Reading a Charged Strand Surface: Binder Problems on an F-box Associated Domain

The target is an F-box associated domain-containing protein from Caenorhabditis briggsae. The site poses a mixed chemical problem. Its strands present greasy and aromatic side chains (Leu47, Leu123, Tyr28, Tyr124) among acids (Asp4, Glu24, Glu26, Glu79) and bases (Lys45, Lys121, Arg125). A binder must cover the first group while answering the charges of the others. Every structure and every change in binding described here is computed by a model; none has been measured.

Target sequence: MKLDCGRLQEHFSIQHIGMTNLKELEMYAPRNLRNEDVSTFNVKKCLISTDKISLRDWNRFFKLWIKGSNLRLEHLIIERNAIPEWNILLNGLKAEETEGEGSTKFIVRNSRGICAKIGCKLLYRDVFQMEFTVSK

Starting binder sequence: SKELTNEQKKDVYEAFRHFKRHVKWLKEEIKLAKKEGKSKEEIAELEQQLKEAIEEFLEYLKEVMDLDDEELVKTKKILVKIVEKILAAQ

Predicted complex (target, then binder):
């Protein structure tokens, strides 16, 4: 089940999403979304396009993931109109930079030893996608 | 025009999906602004943002695919029709 929530804040509680069993969630420019709301989502795939959640807030989201939040999450795409500053995003995550061809990727591990990769690419113009992919 | 690799095609597809999400969002913002009785100037600003979104994505396609002037005209017509379908939906 996929929910396109561009108008979510008008007619549907964000906390209600956290209590549902959705497989996929896409949110574009949500009006009321906080990073702590994202930590309550019980989804496998999530795309959030917003500039209203700062890199420090995303860093806090990943710190919570390391401690065991979002257990069903397999794939998160964060779209922003700015290139991420890695030193802010990855602060305190014990991320390991991979030596790759042309794109920077980092590996993080949660408390259960599950690995995930974080990378970034330019989509077009000023839209950047940070991609978080959990290993099986 | 230029032939794209499979990786470049994936990138263009993801950019197109983002463009469609942006257009859908502007459609709903315009609808909401009209419902809330926003000024003509406020609604016109949103409509201008829609025009700019179309031109920005078109410029991206021109650059990625190395389109000439004739191809650009044809591509713009296709893109406008896609936008019109999004605006007419629901």
């Amino acid at each position: 089940m996929k929910l396109d929530c561009g108008r979510l804040q008008e007619h549907f509680s964000i906390q209600h999403i956290g209590m549902t069993n959705l497989k996929e969630l896409e949110m574009y420019a949500p009006r009321n979304l906080r990073n702590e709301d994202v930590s309550t989502f019980n989804v496998k795939k999530c795309l959030i396009s917003t500039d209203k959640i700062s890199l420090r807030d995303w860093n806090r989201f990943f710190k919570l993931w390391i401690k065991g939040s979002n257990l069903r999450l397999e794939h998160l795409i964060i779209e922003r109109n700015a290139i991420p500053e890695w030193n802010i995003l990855l602060n305190g995550l014990k991320a390991e930079e991979t030596e790759g061809e042309g794109s920077t990727k980092f590996i993080v591990r949660n408390s259960r030893g599950i690995c995930a990769k974080i990378g970034c690419k330019l989509l077009y113009r000023d839209v950047f996608q940070m991609e978080f992919t959990v290993s099986k | 025009s230029k032939e794209l690799t499979n990786e470049q095609k994936k990138d263009v597809y993801e950019a197109f999906r983002h463009f469609k999400r942006h257009v859908k969002w502007l459609k709903e913002e315009i609808k909401l602004a009209k419902k809330e009785g926003k000024s003509k100037e406020e609604i016109a600003e949103l409509e201008q943002q829609l025009k700019e979104a179309i031109e920005e994505f078109l410029e991206y396609l021109k650059e990625v695919m190395d389109l000439d002037d004739e191809e650009l005209v044809k591509t713009k017509k296709i893109l406008v029709k896609i936008v019109e379908k999004i605006l007419a939906a629901q």

The starting binder is a 90-residue helical minibinder, and it serves as the first reference. Helix 1 supplies most of its contacts, and helix 2 adds Phe57 and Tyr60, both against target Tyr124.

Trial 1. Problem: The mutations are D11E + E14D + F57Q. In the reference, binder Asp11 and Glu14 each form a salt bridge with target Lys121, while binder Phe57 packs against target Tyr124. What happens when the two acids trade lengths and the ring becomes an amide?

Solution: Predicted affinity falls sharply, and the reference stays. The model settles on no reliable placement, so new contacts cannot be read. Both acids keep their charge, so a likely contributor is the loss of Phe57's aromatic surface, though the three mutations are not separated.

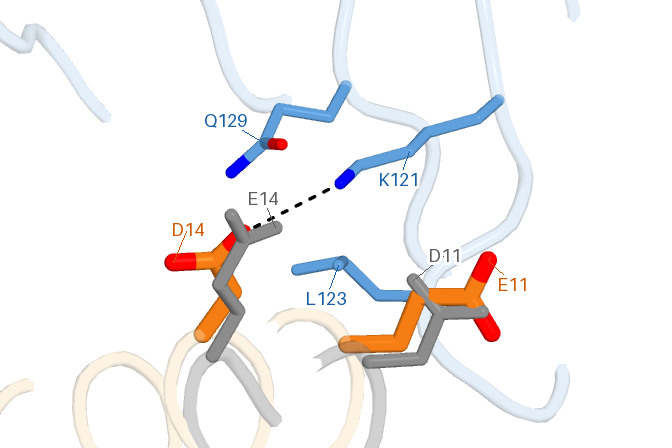
Close-up of D11E + E14D, old side chains gray and new ones orange, with target Lys121, Leu123 and Gln129 in blue. The close-ups each come from a single predicted structure, whose polar contacts are dashed; the discussion ignores those that don't recur across predictions.

Trial 2. Problem: Now take A15K + H18Y. Binder Ala15 packs on target Tyr124; binder His18 hydrogen-bonds to target Glu79 and lies against Leu123, Tyr124 and Val127. Can this patch accept two larger side chains?

Solution: The pair is computed to be unfavorable, and the reference is kept. No trustworthy pose emerges. Perhaps the added bulk, with a charge at position 15, fits poorly against this largely nonpolar patch; which mutation matters more is unknown.

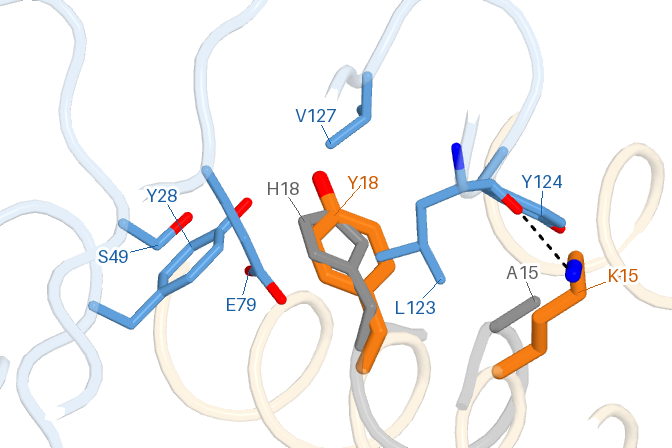
Close-up of A15K + H18Y with target Tyr28, Ser49, Glu79, Leu123, Tyr124 and Val127.

Trial 3. Problem: The mutations are F19L + E28D + E63N. Binder Phe19 grazes target Tyr124, Glu28 comes only marginally near target Arg7, and Glu63 has no lasting contact. Does the interface notice?

Solution: Predicted affinity is essentially unchanged, so the reference stays. Leu19 and Asp28 keep the same marginal contacts, and Asn63 still makes none. The likely reason is that none of these side chains carries much of the interface in this pose.

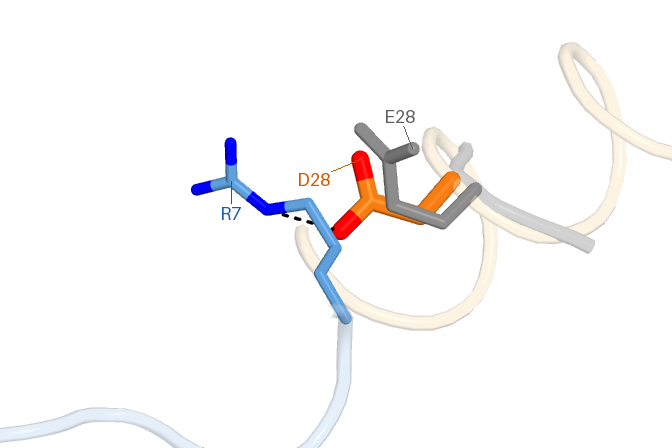
Close-up of E28D with target Arg7.

Trial 4. Problem: Consider H22F + W25R + E29A. Binder His22 packs on target Tyr28, Trp25 covers target Tyr28 and Ala29, and Glu29 pairs with target Arg31. What follows from changing all three?

Solution: The modelled interface deteriorates, and the reference stands. The new arrangement is too uncertain to interpret. One plausible cost is that Ala29 cannot carry the charge that paired with Arg31, but W25R also removes a large aromatic surface, and the trial cannot apportion blame.

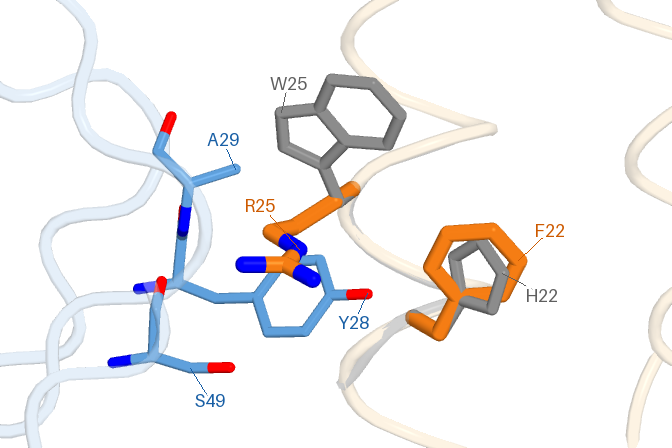
Close-up of H22F + W25R, the variant laid onto the earlier design's pose, with target Tyr28, Ala29 and Ser49.

Trial 5. Problem: The mutations are R21Y + E29Q. Binder Arg21 packs on target Tyr28 and Leu47 and forms a salt bridge with Glu79; binder Glu29 pairs with target Arg31. Can a neutral ring and a neutral amide replace these charges?

Solution: Predicted affinity rises, and both mutations enter the new reference. Tyr21 packs on target Asp4 and Tyr28 and hydrogen-bonds to Glu26, while Gln29 has no steady partner. Binder Arg17 shifts its salt bridge from Glu26 to Glu79. The gain probably owes something to Tyr21's ring, which suits an aromatic neighbor and still offers a polar group.

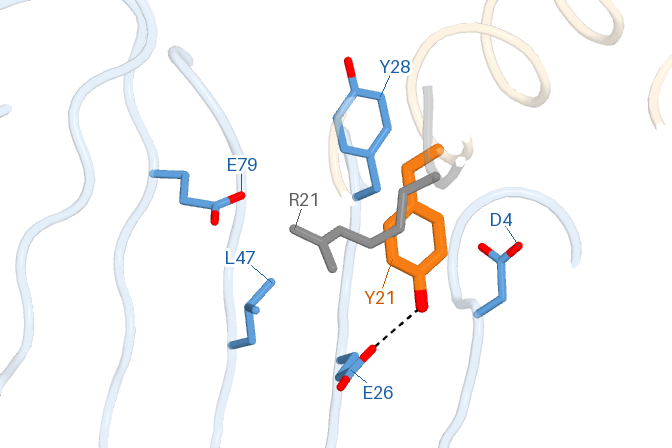
Close-up of R21Y with target Asp4, Glu26, Tyr28, Leu47 and Glu79.

Trial 6. Problem: Try A15K + F57I + Q90D. In the current reference, binder Ala15 packs on target Leu123 and Tyr124, Phe57 packs on Tyr124, and Gln90 lies free of the target. Will a long base and a branched aliphatic side chain serve here?

Solution: A large drop in predicted affinity results, leaving the reference as it was. No contacts can be assigned with confidence. Ile57 is greasy but not aromatic, so losing the ring beside Tyr124 may contribute, as may the charge of Lys15.

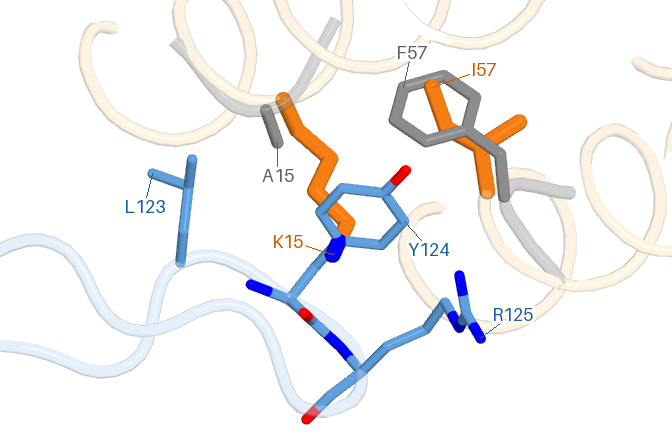
Close-up of A15K + F57I, the variant laid onto the earlier design's pose, with target Leu123, Tyr124 and Arg125.

Trial 7. Problem: The mutations are D11S + R17F + F19M. Binder Asp11 pairs with target Lys121, Arg17 packs on Leu47 and pairs with Glu79, and Phe19 only skims Tyr124. Can the interface do without these two charges?

Solution: The combination is computed to be highly unfavorable; the reference survives. Its pose is unresolved. The simplest inference is that neither Ser11 nor Phe17 can replace the lost salt bridges, although the share of each mutation remains open.

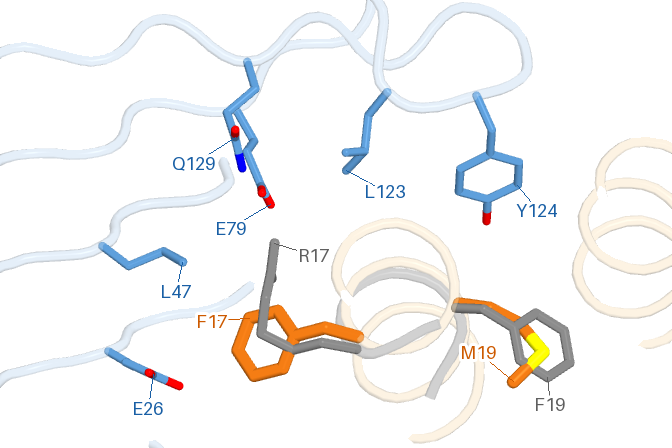
Close-up of R17F + F19M, the variant laid onto the earlier design's pose, with target Glu26, Leu47, Glu79, Leu123, Tyr124 and Gln129.

Trial 8. Problem: Next come E14R + E56D + Q90N. Binder Glu14 now has only slight contact with target Leu123 and Gln129, Glu56 packs on and pairs with target Arg125, and Gln90 touches nothing steadily. What does reversing the charge at position 14 do?

Solution: The modelled interface improves, and all three mutations are carried forward. Arg14 forms a salt bridge with target Glu26 and packs on Leu47; Asp56 retains only slight contact with Tyr124 and Arg125, and Asn90 remains free. The binder also shifts, bringing Asp11 against Leu123 and Arg17 against Tyr28. A base facing an acid is the likeliest source of the gain, though it is not isolated.

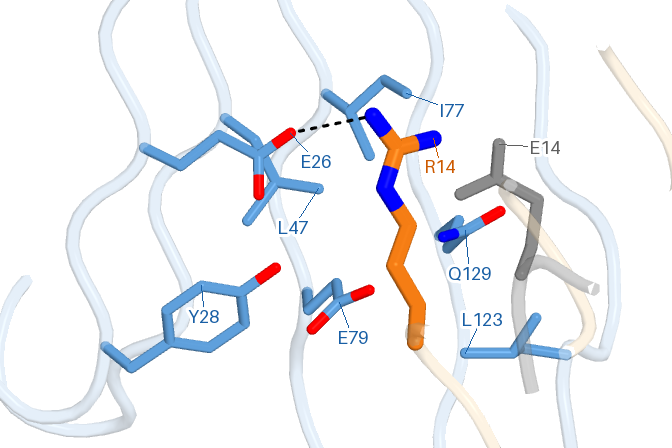
Close-up of E14R with target Glu26, Tyr28, Leu47, Ile77, Glu79, Leu123 and Gln129.

Trial 9. Problem: The mutations are A15M + D56A + Y60T. Binder Ala15 and Tyr60 pack on target Tyr124, and Asp56 lightly touches Tyr124 and Arg125. Would a longer greasy side chain compensate for a smaller one on helix 2?

Solution: Predicted affinity falls, so the reference is retained. Yet Met15 reaches both Leu123 and Tyr124, Thr60 still packs on Tyr124, and His18 gains contact there; only Ala56 loses its touch. The pose shifts, but these contacts do not explain the decline.

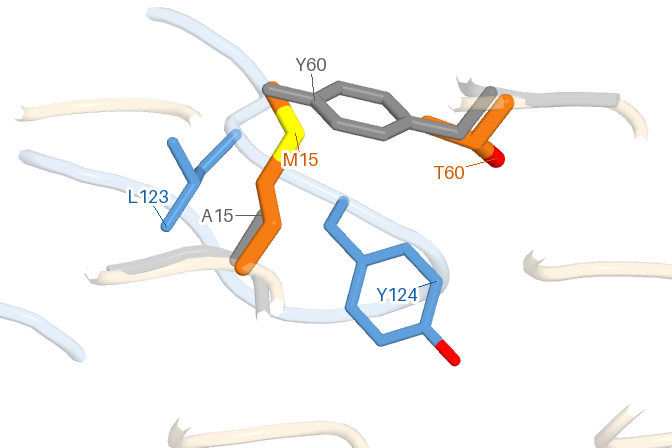
Close-up of A15M + Y60T with target Leu123 and Tyr124.

Trial 10. Problem: Consider D11E + K20Q. Binder Asp11 forms a salt bridge with target Lys121 and packs on Leu123; Lys20 has no steady contact. Does one extra carbon on the acid matter?

Solution: The change is computed to be unfavorable, and the reference remains. Glu11 keeps the salt bridge but loses Leu123, Gln20 still touches nothing, and the pose moves. Losing that nonpolar contact is a reasonable, unproven explanation.

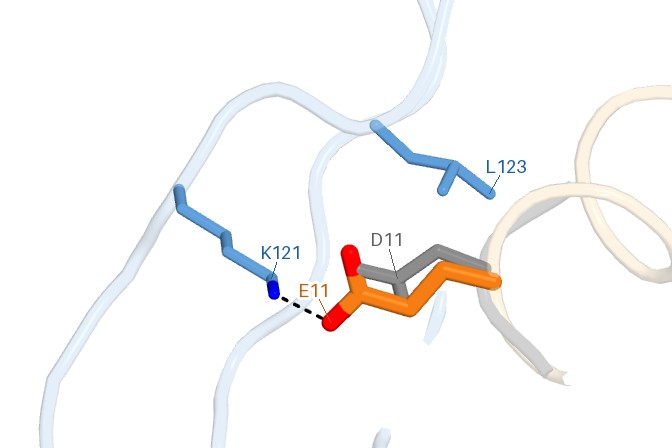
Close-up of D11E, the old binder laid onto the new pose, with target Lys121 and Leu123.

Trial 11. Problem: The mutations are A15G + H22F. Binder Ala15 packs on target Tyr124, and His22 now packs on target Arg125. What if one side chain vanishes and the other becomes a plain ring?

Solution: Predicted affinity falls steeply; the reference is unchanged. The model offers no dependable pose. Gly15 has no side chain to fill the space against Tyr124 and tends to loosen a helix, which may account for part of the loss.

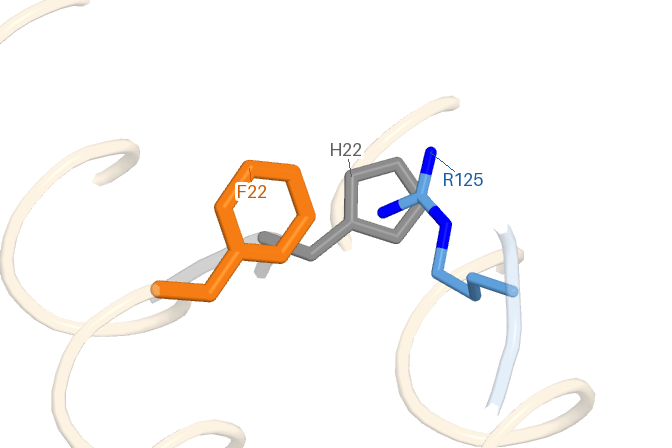
Close-up of H22F with target Arg125.

Trial 12. Problem: Take R14Y + F57K. Binder Arg14 pairs with target Glu26 and packs on Leu47, while Phe57 packs on Tyr124. Can the ring and the base effectively swap places between the helices?

Solution: The modelled interface deteriorates badly, and the reference holds. The binder adopts a different pose: Tyr14 packs near target Asn35, Glu36, Asp57 and Arg60 and hydrogen-bonds to Asp57, while Lys57 hydrogen-bonds to Ser69. Removing the base beside Glu26 and the ring beside Tyr124 may undermine the original placement.

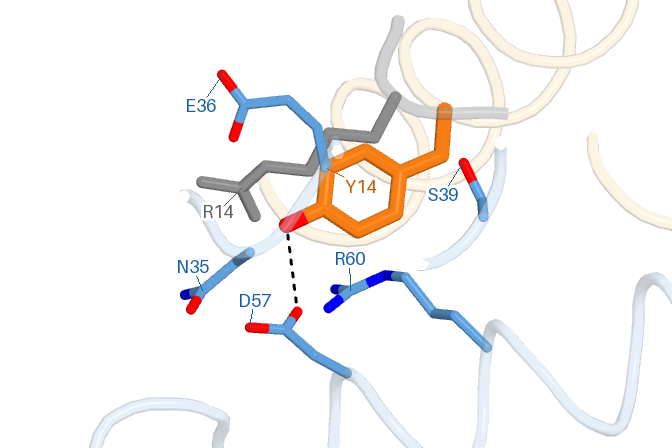
Close-up of R14Y, the old binder laid onto the new pose, with target Asn35, Glu36, Ser39, Asp57 and Arg60.

Trial 13. Problem: The mutations are D11Q + D56K. Binder Asp11 pairs with target Lys121 and packs on Leu123; Asp56 lightly touches Tyr124 and Arg125. Is it safe to give up both acids?

Solution: Predicted affinity rises, and both mutations join the reference. Gln11 keeps its contact with Leu123 and hydrogen-bonds to Gln129, Lys56 packs on Arg125, and binder Lys10 gains a salt bridge with Glu24. An amide suits a polar partner beside a greasy one, which may offset the lost salt bridge. Why a base should suit the neighborhood of Arg125 is not evident from the contacts.

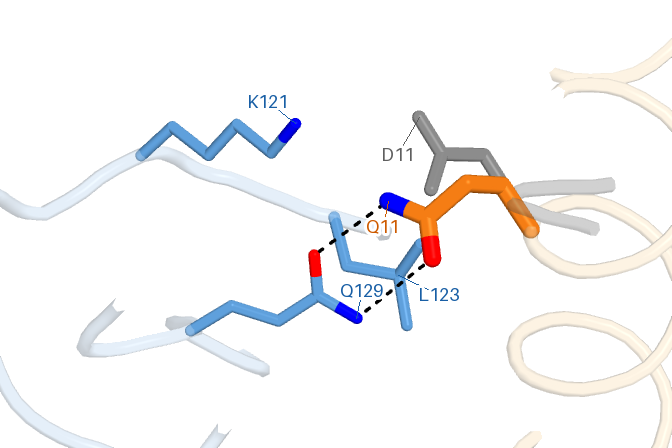
Close-up of D11Q with target Lys121, Leu123 and Gln129.

Trial 14. Problem: Now H18S + F19Y. Binder His18 hydrogen-bonds to target Tyr28 and Glu79 and packs on both and on Val127; Phe19 packs on Tyr124. Is a small hydroxyl enough at position 18?

Solution: The pair is computed to be strongly unfavorable, so the reference stays. No pose can be trusted. Ser18 is polar but much smaller than His, so lost contact area is a likely factor; the effect of Tyr19 cannot be separated.

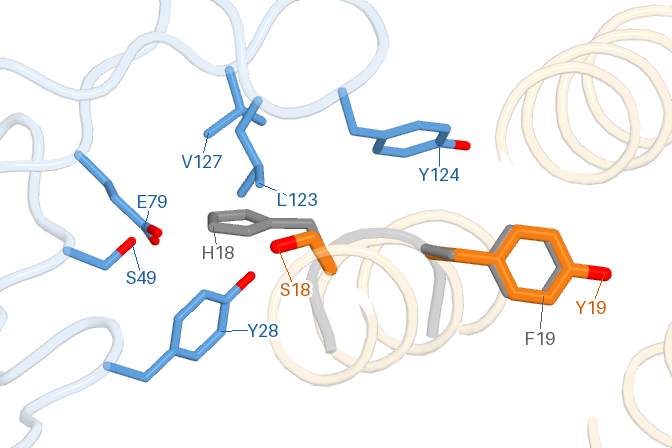
Close-up of H18S + F19Y, the variant laid onto the earlier design's pose, with target Tyr28, Ser49, Glu79, Leu123, Tyr124 and Val127.

Trial 15. Problem: The mutations are R14Y + H22F. Binder Arg14 pairs with target Glu26 and packs on Leu47, and His22 packs on Arg125. Can two aromatic side chains take over?

Solution: Predicted affinity drops by a large margin, and the reference persists. The pose is again unresolved. Tyr14 cannot supply the positive charge that answered Glu26, a probable part of the cost.

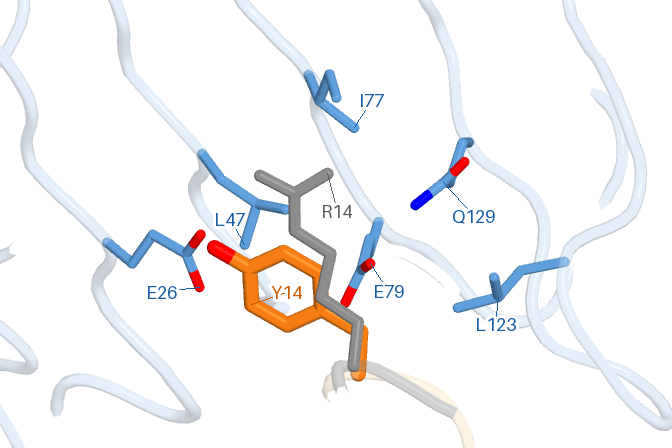
Close-up of R14Y, the variant laid onto the earlier design's pose, with target Glu26, Leu47, Ile77, Glu79, Leu123 and Gln129.

Trial 16. Problem: Finally for position 14, consider Y13S + R14Y. Binder Tyr13 hydrogen-bonds to target Asp4, and Arg14 holds Glu26 and Leu47. Does a ring at 14 work when its neighbor shrinks?

Solution: The modelled interface worsens greatly, and the reference is kept. Ser13 touches nothing steadily; Tyr14 packs on Leu47 and Ile77. Binder Glu7 gains a salt bridge with Lys121, but Lys10 loses Glu24 and Gln11 loses Leu123. The new greasy contacts probably do not repay the lost polar ones.

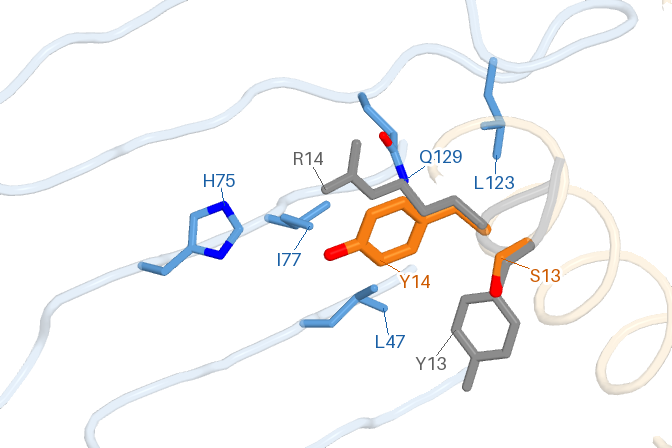
Close-up of Y13S + R14Y, the old binder laid onto the new pose, with target Leu47, His75, Ile77, Leu123 and Gln129.

The best design overall is the reference set in trial 13. It differs from the start by D11Q + E14R + R21Y + E29Q + E56K + Q90N, and its predicted affinity is far higher.

Final binder sequence: SKELTNEQKKQVYRAFRHFKYHVKWLKEQIKLAKKEGKSKEEIAELEQQLKEAIEKFLEYLKEVMDLDDEELVKTKKILVKIVEKILAAN

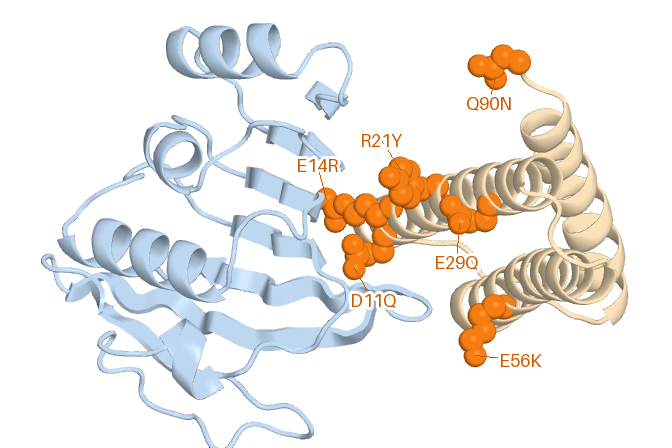
The whole final complex, target pale blue and binder pale orange, with the side chains that differ from the start as orange spheres.

What does this target want from a binder? The predictions favor bases on helix 1 facing the target's acids: Arg14 against Glu26, Arg17 against Asp4 and Glu26, and Lys10 against Glu24. Replacing Arg14 with Tyr accompanies a large loss in all three attempts, always alongside another mutation. Position 21 favors Tyr, which packs on target Tyr28. Position 11 favors Gln, which reaches both Leu123 and Gln129; Glu and Ser appear only in losing combinations.

Around target Tyr124, Phe57 looks important: Gln, Ile and Lys each coincide with a large fall, though never alone. Ala15 suits its tight place better than Lys, Met or Gly in the combinations tried, and His18 is preferable to Tyr or Ser with the same caution. Keeping Tyr13, His22 and Tyr60 is prudent, but their individual worth is untested. Lys56 belongs to a winning pair without a clear reason. Avoid stripping charge from positions 14 and 17, or aromatic surface from 57. Positions without steady contact, such as 63 and 90, offer little obvious leverage.